# Side-chain replacements in a minibinder against a Sphingobacterium DUF4286 protein

The binder covered an exposed strand of this DUF4286 family protein, a neighbouring helix and several loops, a surface mixing aromatic and acidic side chains. All structures and binding effects described here were predicted by computation, and none was measured.

Target sequence: MFLYNVSIIMEDTAHDSLLSWIKGHIQRHEAHDIKLLKMLDTPHEGQTYCLQVLVSNQDEIVKFQQEVLQEIQTLLGAEYAEKAFIFDSTMQYIDQV

Starting binder: NLTWDEAVDLVKSTARETRRRVRKAFGADDPAAGSANLLVQMRVDDGTIELTLIAYGLTDEQKARASEIFNEVARELLANQ

Modelled complex:
Amino acid sequence: MFLYNVSIIMEDTAHDSLLSWIKGHIQRHEAHDIKLLKMLDTPHEGQTYCLQVLVSNQDEIVKFQQEVLQEIQTLLGAEYAEKAFIFDSTMQYIDQV
Amino acid sequence: NLTWDEAVDLVKSTARETRRRVRKAFGADDPAAGSANLLVQMRVDDGTIELTLIAYGLTDEQKARASEIFNEVARELLANQ
């Protein structure tokens, strides 16, 4: 069981428009059960939001990247260059027992 | 081992310098080489850090040149870690 995380760092000038678009984008992709989180304690400029999905395997990550992430990447490169940045990572759940 | 702040600064610095060098290499009058067509992304997998250039609206030749410049910038900035 894995958590795929996409962090989007946005300048204050881009915040309202980009966050509004991201919320709508998430709603159009309800099947992915995407969680939207705001990072509260960031020492850098701007705001950081995370899109997170719980996945069983790499194929589900690739599907999310193709169906959801690619359009975000296109938007950032076209309209938010130098105003927003993407980080992604995959984390594995560790058994506590 | 990068802190979150160091990772953010690395992405911003790589993007800024790559766009600056690409603009010089393609010439000031080529709108397809503008900063709006380039995105730098960081991926953290299994304890490794990978920077990726994502380019839109460029020919394959332009993407190849932009990627060469990006790799030079990324190498230089990582060497200063």

The binder's first strand paired with the target backbone at Ile86 and Asp88, while its first helix lay across target Phe85 and Phe87. Each trial began from the working design, the best up to that point.

## Trial 1: arginine 19 to isoleucine, arginine 43 to proline, valine 44 to leucine, aspartate 45 to glutamate

Binder Arg19, in the helix, formed a salt bridge with target Glu82. On the strand, Arg43 and Val44 bonded to target Asp88, and Asp45 grazed Thr90. The variant scored below the starting design and had no reliable pose. Proline, which suits strands poorly, may have disturbed the pairing.

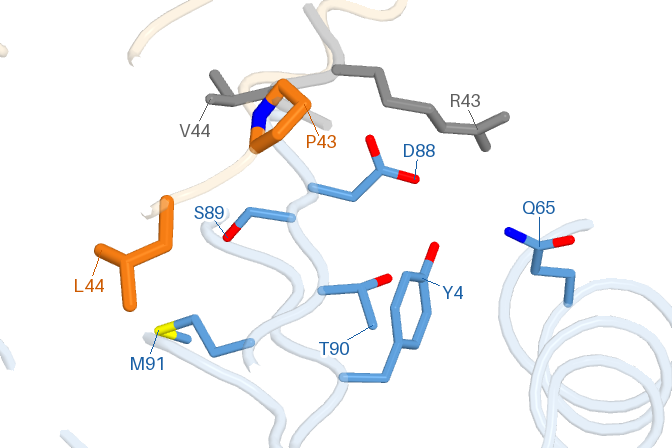
Leu44 and Pro43 overlaid on the earlier pose near target Asp88, with old side chains gray, new ones orange and target residues blue. Each close-up shows one of several predicted models, with close polar atoms joined by dashes; the description keeps to bonds found in a majority of the models.

## Trial 2: leucine 39 to alanine, methionine 42 to phenylalanine

On the binder strand, Leu39 rested against target Gln73 and Leu76, and Met42 against Phe87. The calculation disfavored the pair and could not place the binder confidently. Lost packing at 39 or crowding at 42 could have been responsible.

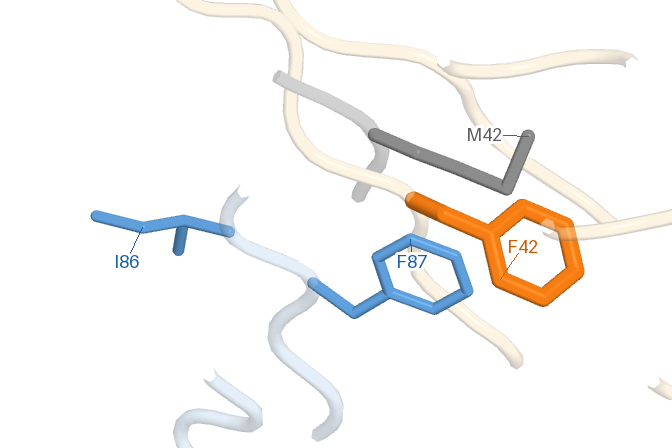
Methionine 42 to phenylalanine beside target Ile86 and Phe87.

## Trial 3: asparagine 37 to lysine, leucine 38 to methionine

Both binder residues, where a loop entered the strand, only brushed target Gly77. This variant outperformed the starting design in silico and became the working design. Lys37 lay against target Gly77 and Ala78, while Met38 skimmed Gly77 and Ala81. Better coverage of the target helix's end may have helped.

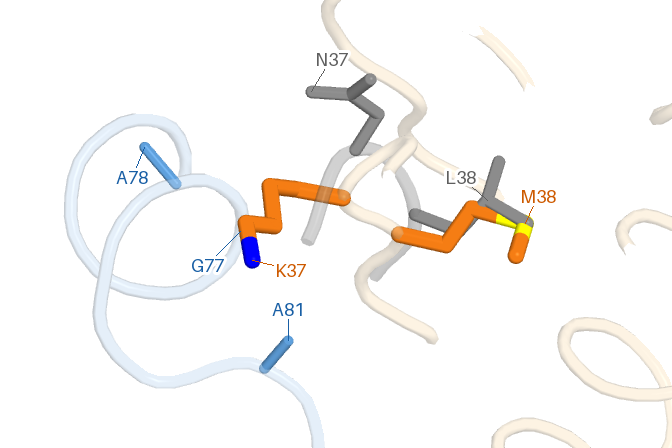
Replacements Lys37 and Met38 near target Gly77, Ala78 and Ala81.

## Trial 4: aspartate 5 to glutamate, valine 40 to glycine, methionine 42 to arginine, isoleucine 54 to valine

Binder Asp5, early in the helix, touched target Pro43. Val40 grazed target Phe85 and Ile86, Met42 met Phe87, and second-strand Ile54 met Gln73. The result was a far poorer predicted binder, without a dependable pose. Glycine may have loosened the strand, and arginine brought charge to a nonpolar contact.

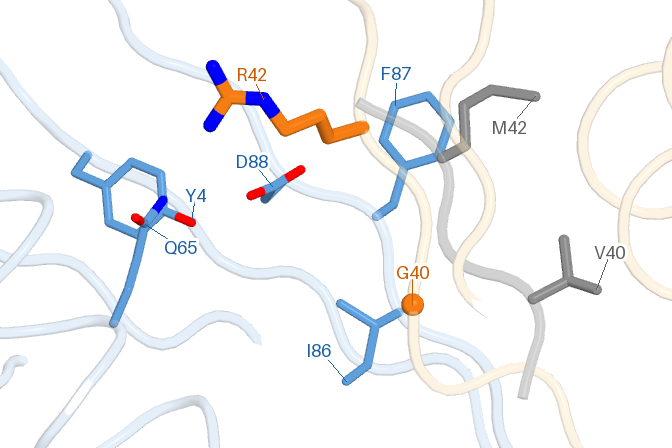
Arg42 and Gly40 overlaid on the earlier pose near target Ile86 and Phe87.

## Trial 5: tryptophan 4 to tyrosine, valine 11 to leucine, alanine 15 to threonine, aspartate 45 to asparagine

Along the binder helix, Trp4 contacted target Ile9, Met39, Pro43, His44 and Phe87, Val11 met Phe85, and Ala15 brushed Glu82 and Phe85. Binder Asp45 hydrogen-bonded to the target Thr90 backbone. The calculation strongly favored the set, and all four were kept.

Tyr4 sat against target Pro43, His44 and Phe87 and hydrogen-bonded to His44. Leu11 and Thr15 both covered target Phe85, and Asn45 kept the backbone bond. Fuller packing and less negative charge near target Asp88 were plausible contributors, though no replacement was tested alone.

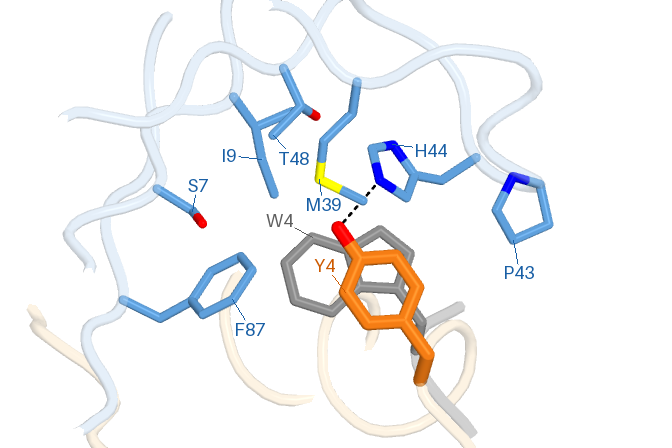
Tryptophan 4 to tyrosine among target Pro43, His44 and Phe87.

## Trial 6: leucine 11 to tyrosine, isoleucine 54 to valine

Binder Leu11 lay on target Phe85, and Ile54 on Gln73. The variant scored far below the working design, and its placement was uncertain. Tyrosine may have been too bulky, although the shorter valine could also have cost packing.

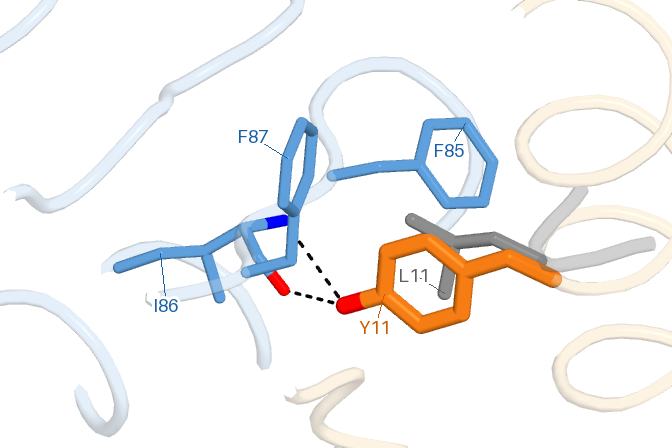
Leucine 11 to tyrosine near target Phe85 and Phe87.

## Trial 7: arginine 19 to glutamate, valine 44 to alanine

Binder Arg19 paired its charge with target Glu82, and Val44 made a backbone bond to Asp88. These replacements underperformed badly in silico. Ala44 kept that bond and touched target Phe87, which binder Tyr4 no longer reached. Glu19 sat close to target Glu82, suggesting that attraction had become repulsion.

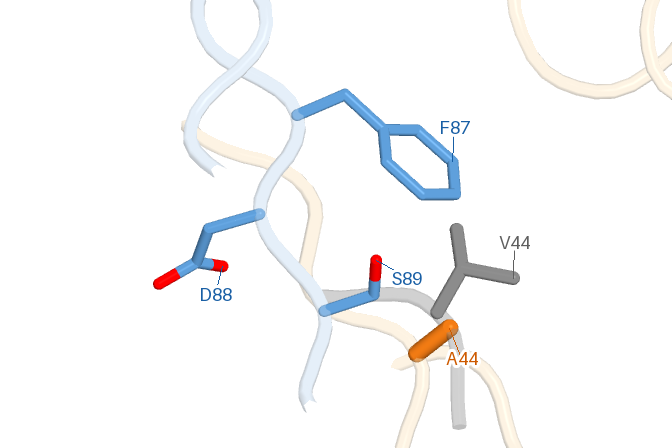
Valine 44 to alanine beside target Phe87 and Asp88.

## Trial 8: methionine 42 to phenylalanine, tyrosine 56 to methionine

Binder Met42 bonded to the target strand's backbone and touched Phe87, while Tyr56, in a binder loop, rested on target Thr74. Predicted binding was far poorer. Both new residues kept the same partners, so the contacts did not explain the drop.

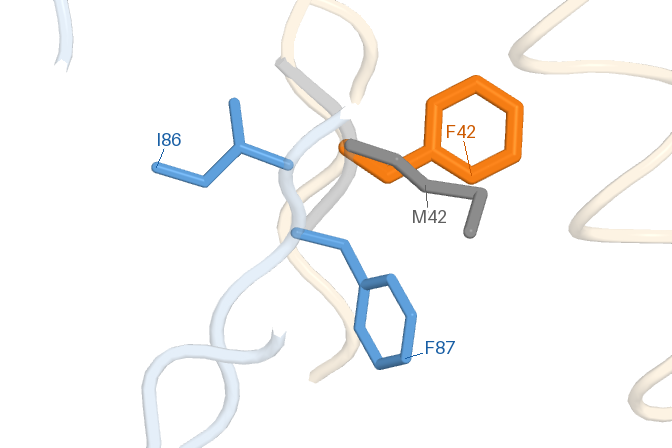
Methionine 42 to phenylalanine near target Ile86 and Phe87.

## Trial 9: aspartate 5 to glutamate, arginine 43 to histidine

Binder Asp5 lightly touched target Pro43 and His44, and Arg43 formed a salt bridge with Asp88. The pair scored above the working design and was carried forward. Glu5 settled against target Pro43, and His43 hydrogen-bonded to Asp88. The salt bridge was evidently dispensable; glutamate's reach or histidine's fit may have supplied the gain.

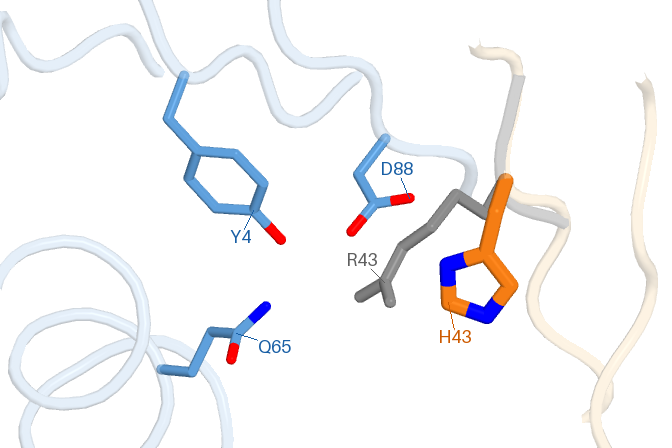
Arginine 43 to histidine near target Tyr4, Gln65 and Asp88.

## Trial 10: lysine 12 to alanine, arginine 16 to glutamine

In the binder helix, Lys12 lay on target Phe85 and bonded to the Glu45 backbone. Arg16 formed a salt bridge with target Glu11 and touched Glu82. The calculation strongly disfavored the change. Ala12 still met Phe85 and Gln16 grazed Glu82, but both polar links vanished. That probably outweighed a new bond from binder Tyr56 to the target Gln73 backbone.

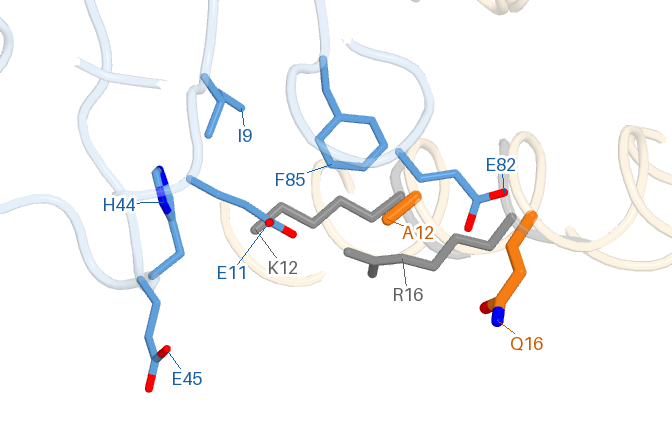
Replacements Ala12 and Gln16 near target Glu11, Glu45, Glu82 and Phe85.

## Trial 11: lysine 12 to phenylalanine, isoleucine 54 to glutamine

Binder Lys12 again linked target Glu45 and Phe85, and Ile54 touched Gln73. The variant scored about level with the working design and was not adopted. Phe12 contacted target Ile9 and Phe85, and Gln54 hydrogen-bonded to Gln73. These gains may have offset losing lysine's bond and binder Leu39's contact with target Leu76.

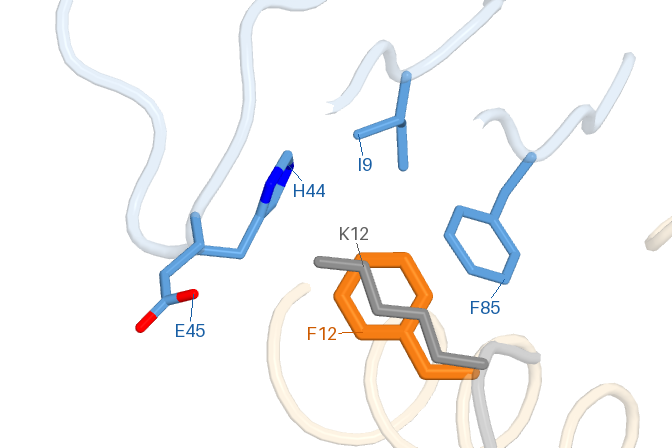
Lysine 12 to phenylalanine near target Ile9, Glu45 and Phe85.

## Trial 12: glutamate 5 to lysine, lysine 12 to glutamate, glutamine 41 to glutamate, histidine 43 to phenylalanine

Binder Glu5 touched target Pro43, and Lys12 bonded to Glu45. Strand residues Gln41 and His43 both hydrogen-bonded to target Asp88, with Gln41 also reaching Gln73. This combination was a far poorer predicted binder.

Lys5 scarcely reached target Pro43, and those bonds to Glu45 and Asp88 disappeared, as did binder Arg16's salt bridge and Asn45's bond. Glu41 sat near the like-charged target Asp88. Added acids probably suited this acidic surface badly.

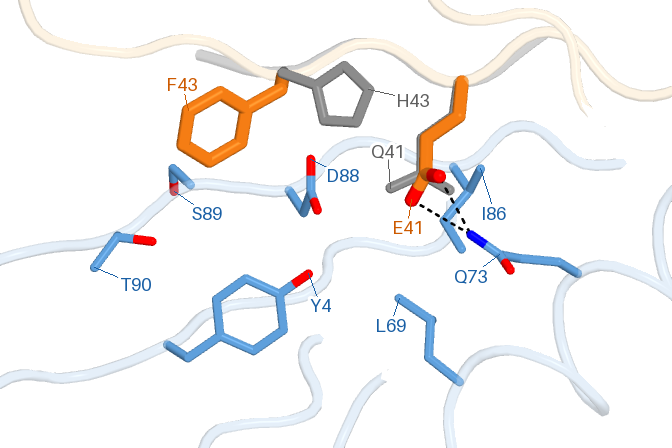
Replacements Glu41 and Phe43 near target Gln73, Asp88 and Ser89.

## Trial 13: arginine 16 to lysine, methionine 42 to phenylalanine

Binder Arg16 engaged target Glu11 and Glu82, and Met42 lay against Phe87. The variant fell far below the working design in silico. Lys16 still touched Glu82 but lost the Glu11 salt bridge, perhaps through shorter reach. Phe42 kept methionine's contacts, yet every variant containing it had underperformed, which cast suspicion on the ring without isolating it.

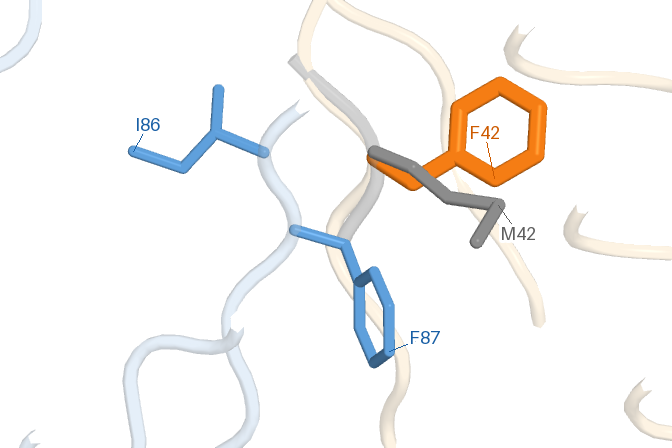
Methionine 42 to phenylalanine alongside target Ile86 and Phe87.

## Trial 14: arginine 16 to histidine, alanine 36 to glutamine, methionine 38 to proline, leucine 39 to phenylalanine

Binder Arg16 paired with target Glu11, loop residue Ala36 and nearby Met38 brushed Gly77, and Leu39 nestled among Gln73, Leu76 and Ile86. The set was heavily disfavored by the calculation.

His16 hydrogen-bonded to target Glu82 but lost Glu11. Gln36 made only glancing contacts, Pro38 held none steadily, and Phe39 retained only target Ile86. Binder Tyr56 changed partners and Lys12 lost its bond, suggesting that the binder had shifted.

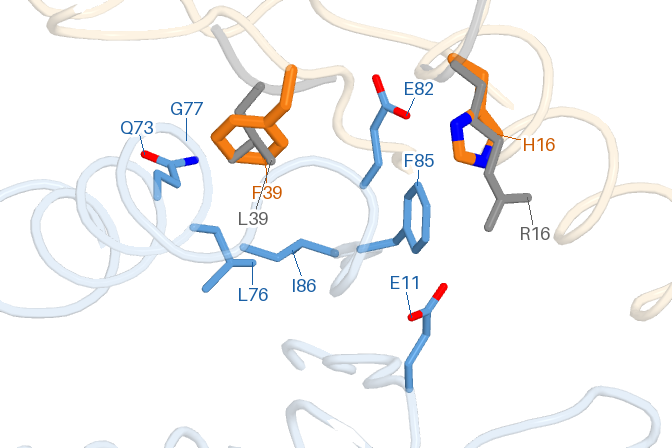
Replacements Phe39 and His16 with target Glu11, Leu76, Glu82 and Ile86.

## Trial 15: valine 8 to lysine, leucine 39 to methionine

Val8, in the binder helix, touched target Ile9 and His44, while Leu39 spanned Gln73, Leu76 and Ile86. The pair scored far below the working design. Lys8 kept valine's partners, but Met39 lost target Leu76 and binder Lys12 lost its bond to Glu45. Charge beside a nonpolar residue and looser packing were both possible causes.

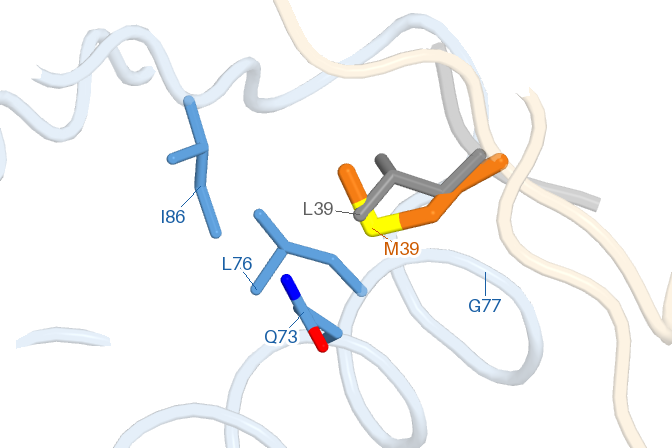
Leucine 39 to methionine among target Gln73, Leu76 and Ile86.

## Trial 16: alanine 36 to glutamate, methionine 42 to arginine

Binder Ala36 skimmed target Gly77 and Ala78, and Met42 rested on Phe87. The variant greatly underperformed in silico. Both positions kept their contacts, but binder His43 stopped packing against target Asp88 and Asn45 lost its bond to Thr90. Accommodating arginine may have unsettled that end of the strand.

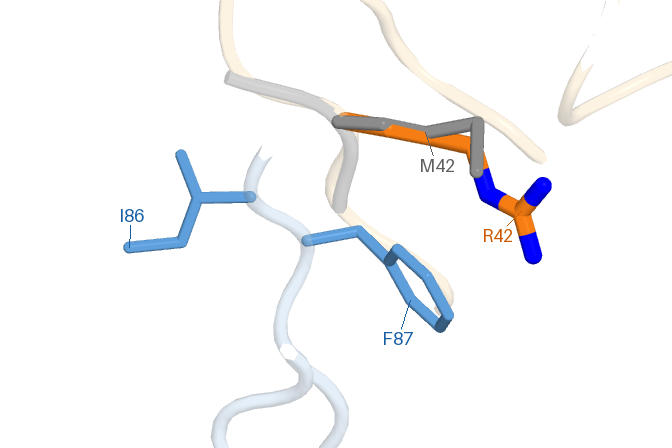
Methionine 42 to arginine beside target Ile86 and Phe87.

## The final design and what the target wants

The best design came from trial 9 and included the replacements from trials 3 and 5. It was a far better predicted binder than the start, with a confidently modelled interface.

Final binder: NLTYEEAVDLLKSTTRETRRRVRKAFGADDPAAGSAKMLVQMHVNDGTIELTLIAYGLTDEQKARASEIFNEVARELLANQ

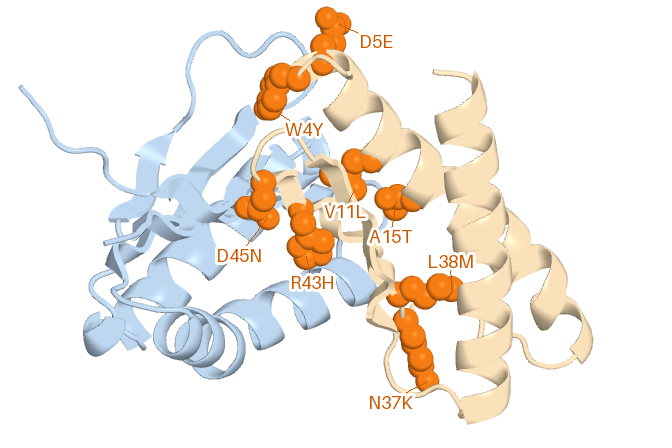
The final complex, with the target pale blue, the binder pale orange and changed side chains as orange spheres.

The predictions favored a binder strand paired through positions 42 and 44 with target Ile86 and Asp88. Around it, they favored moderately sized side chains for packing: Met42 on target Phe87, Leu39 between Leu76 and Ile86, Val8 on Ile9, and Leu11 and Thr15 over Phe85. Binder Tyr4 added a ring and a hydrogen bond at target His44.

The preferred polar contacts were binder Arg16 and Arg19 facing target Glu11 and Glu82, with hydrogen-bonding Gln41 and His43 at Asp88 and Asn45 at Thr90. Position 12 suited lysine, though phenylalanine was tolerated alongside Gln54.

Disfavored binders carried acids at 12, 19 or 41, proline or glycine in the pairing strand, positive charge at 8 or 42, or aromatic rings at 11, 39 or 42. Because every trial combined replacements, these individual preferences remained inferences.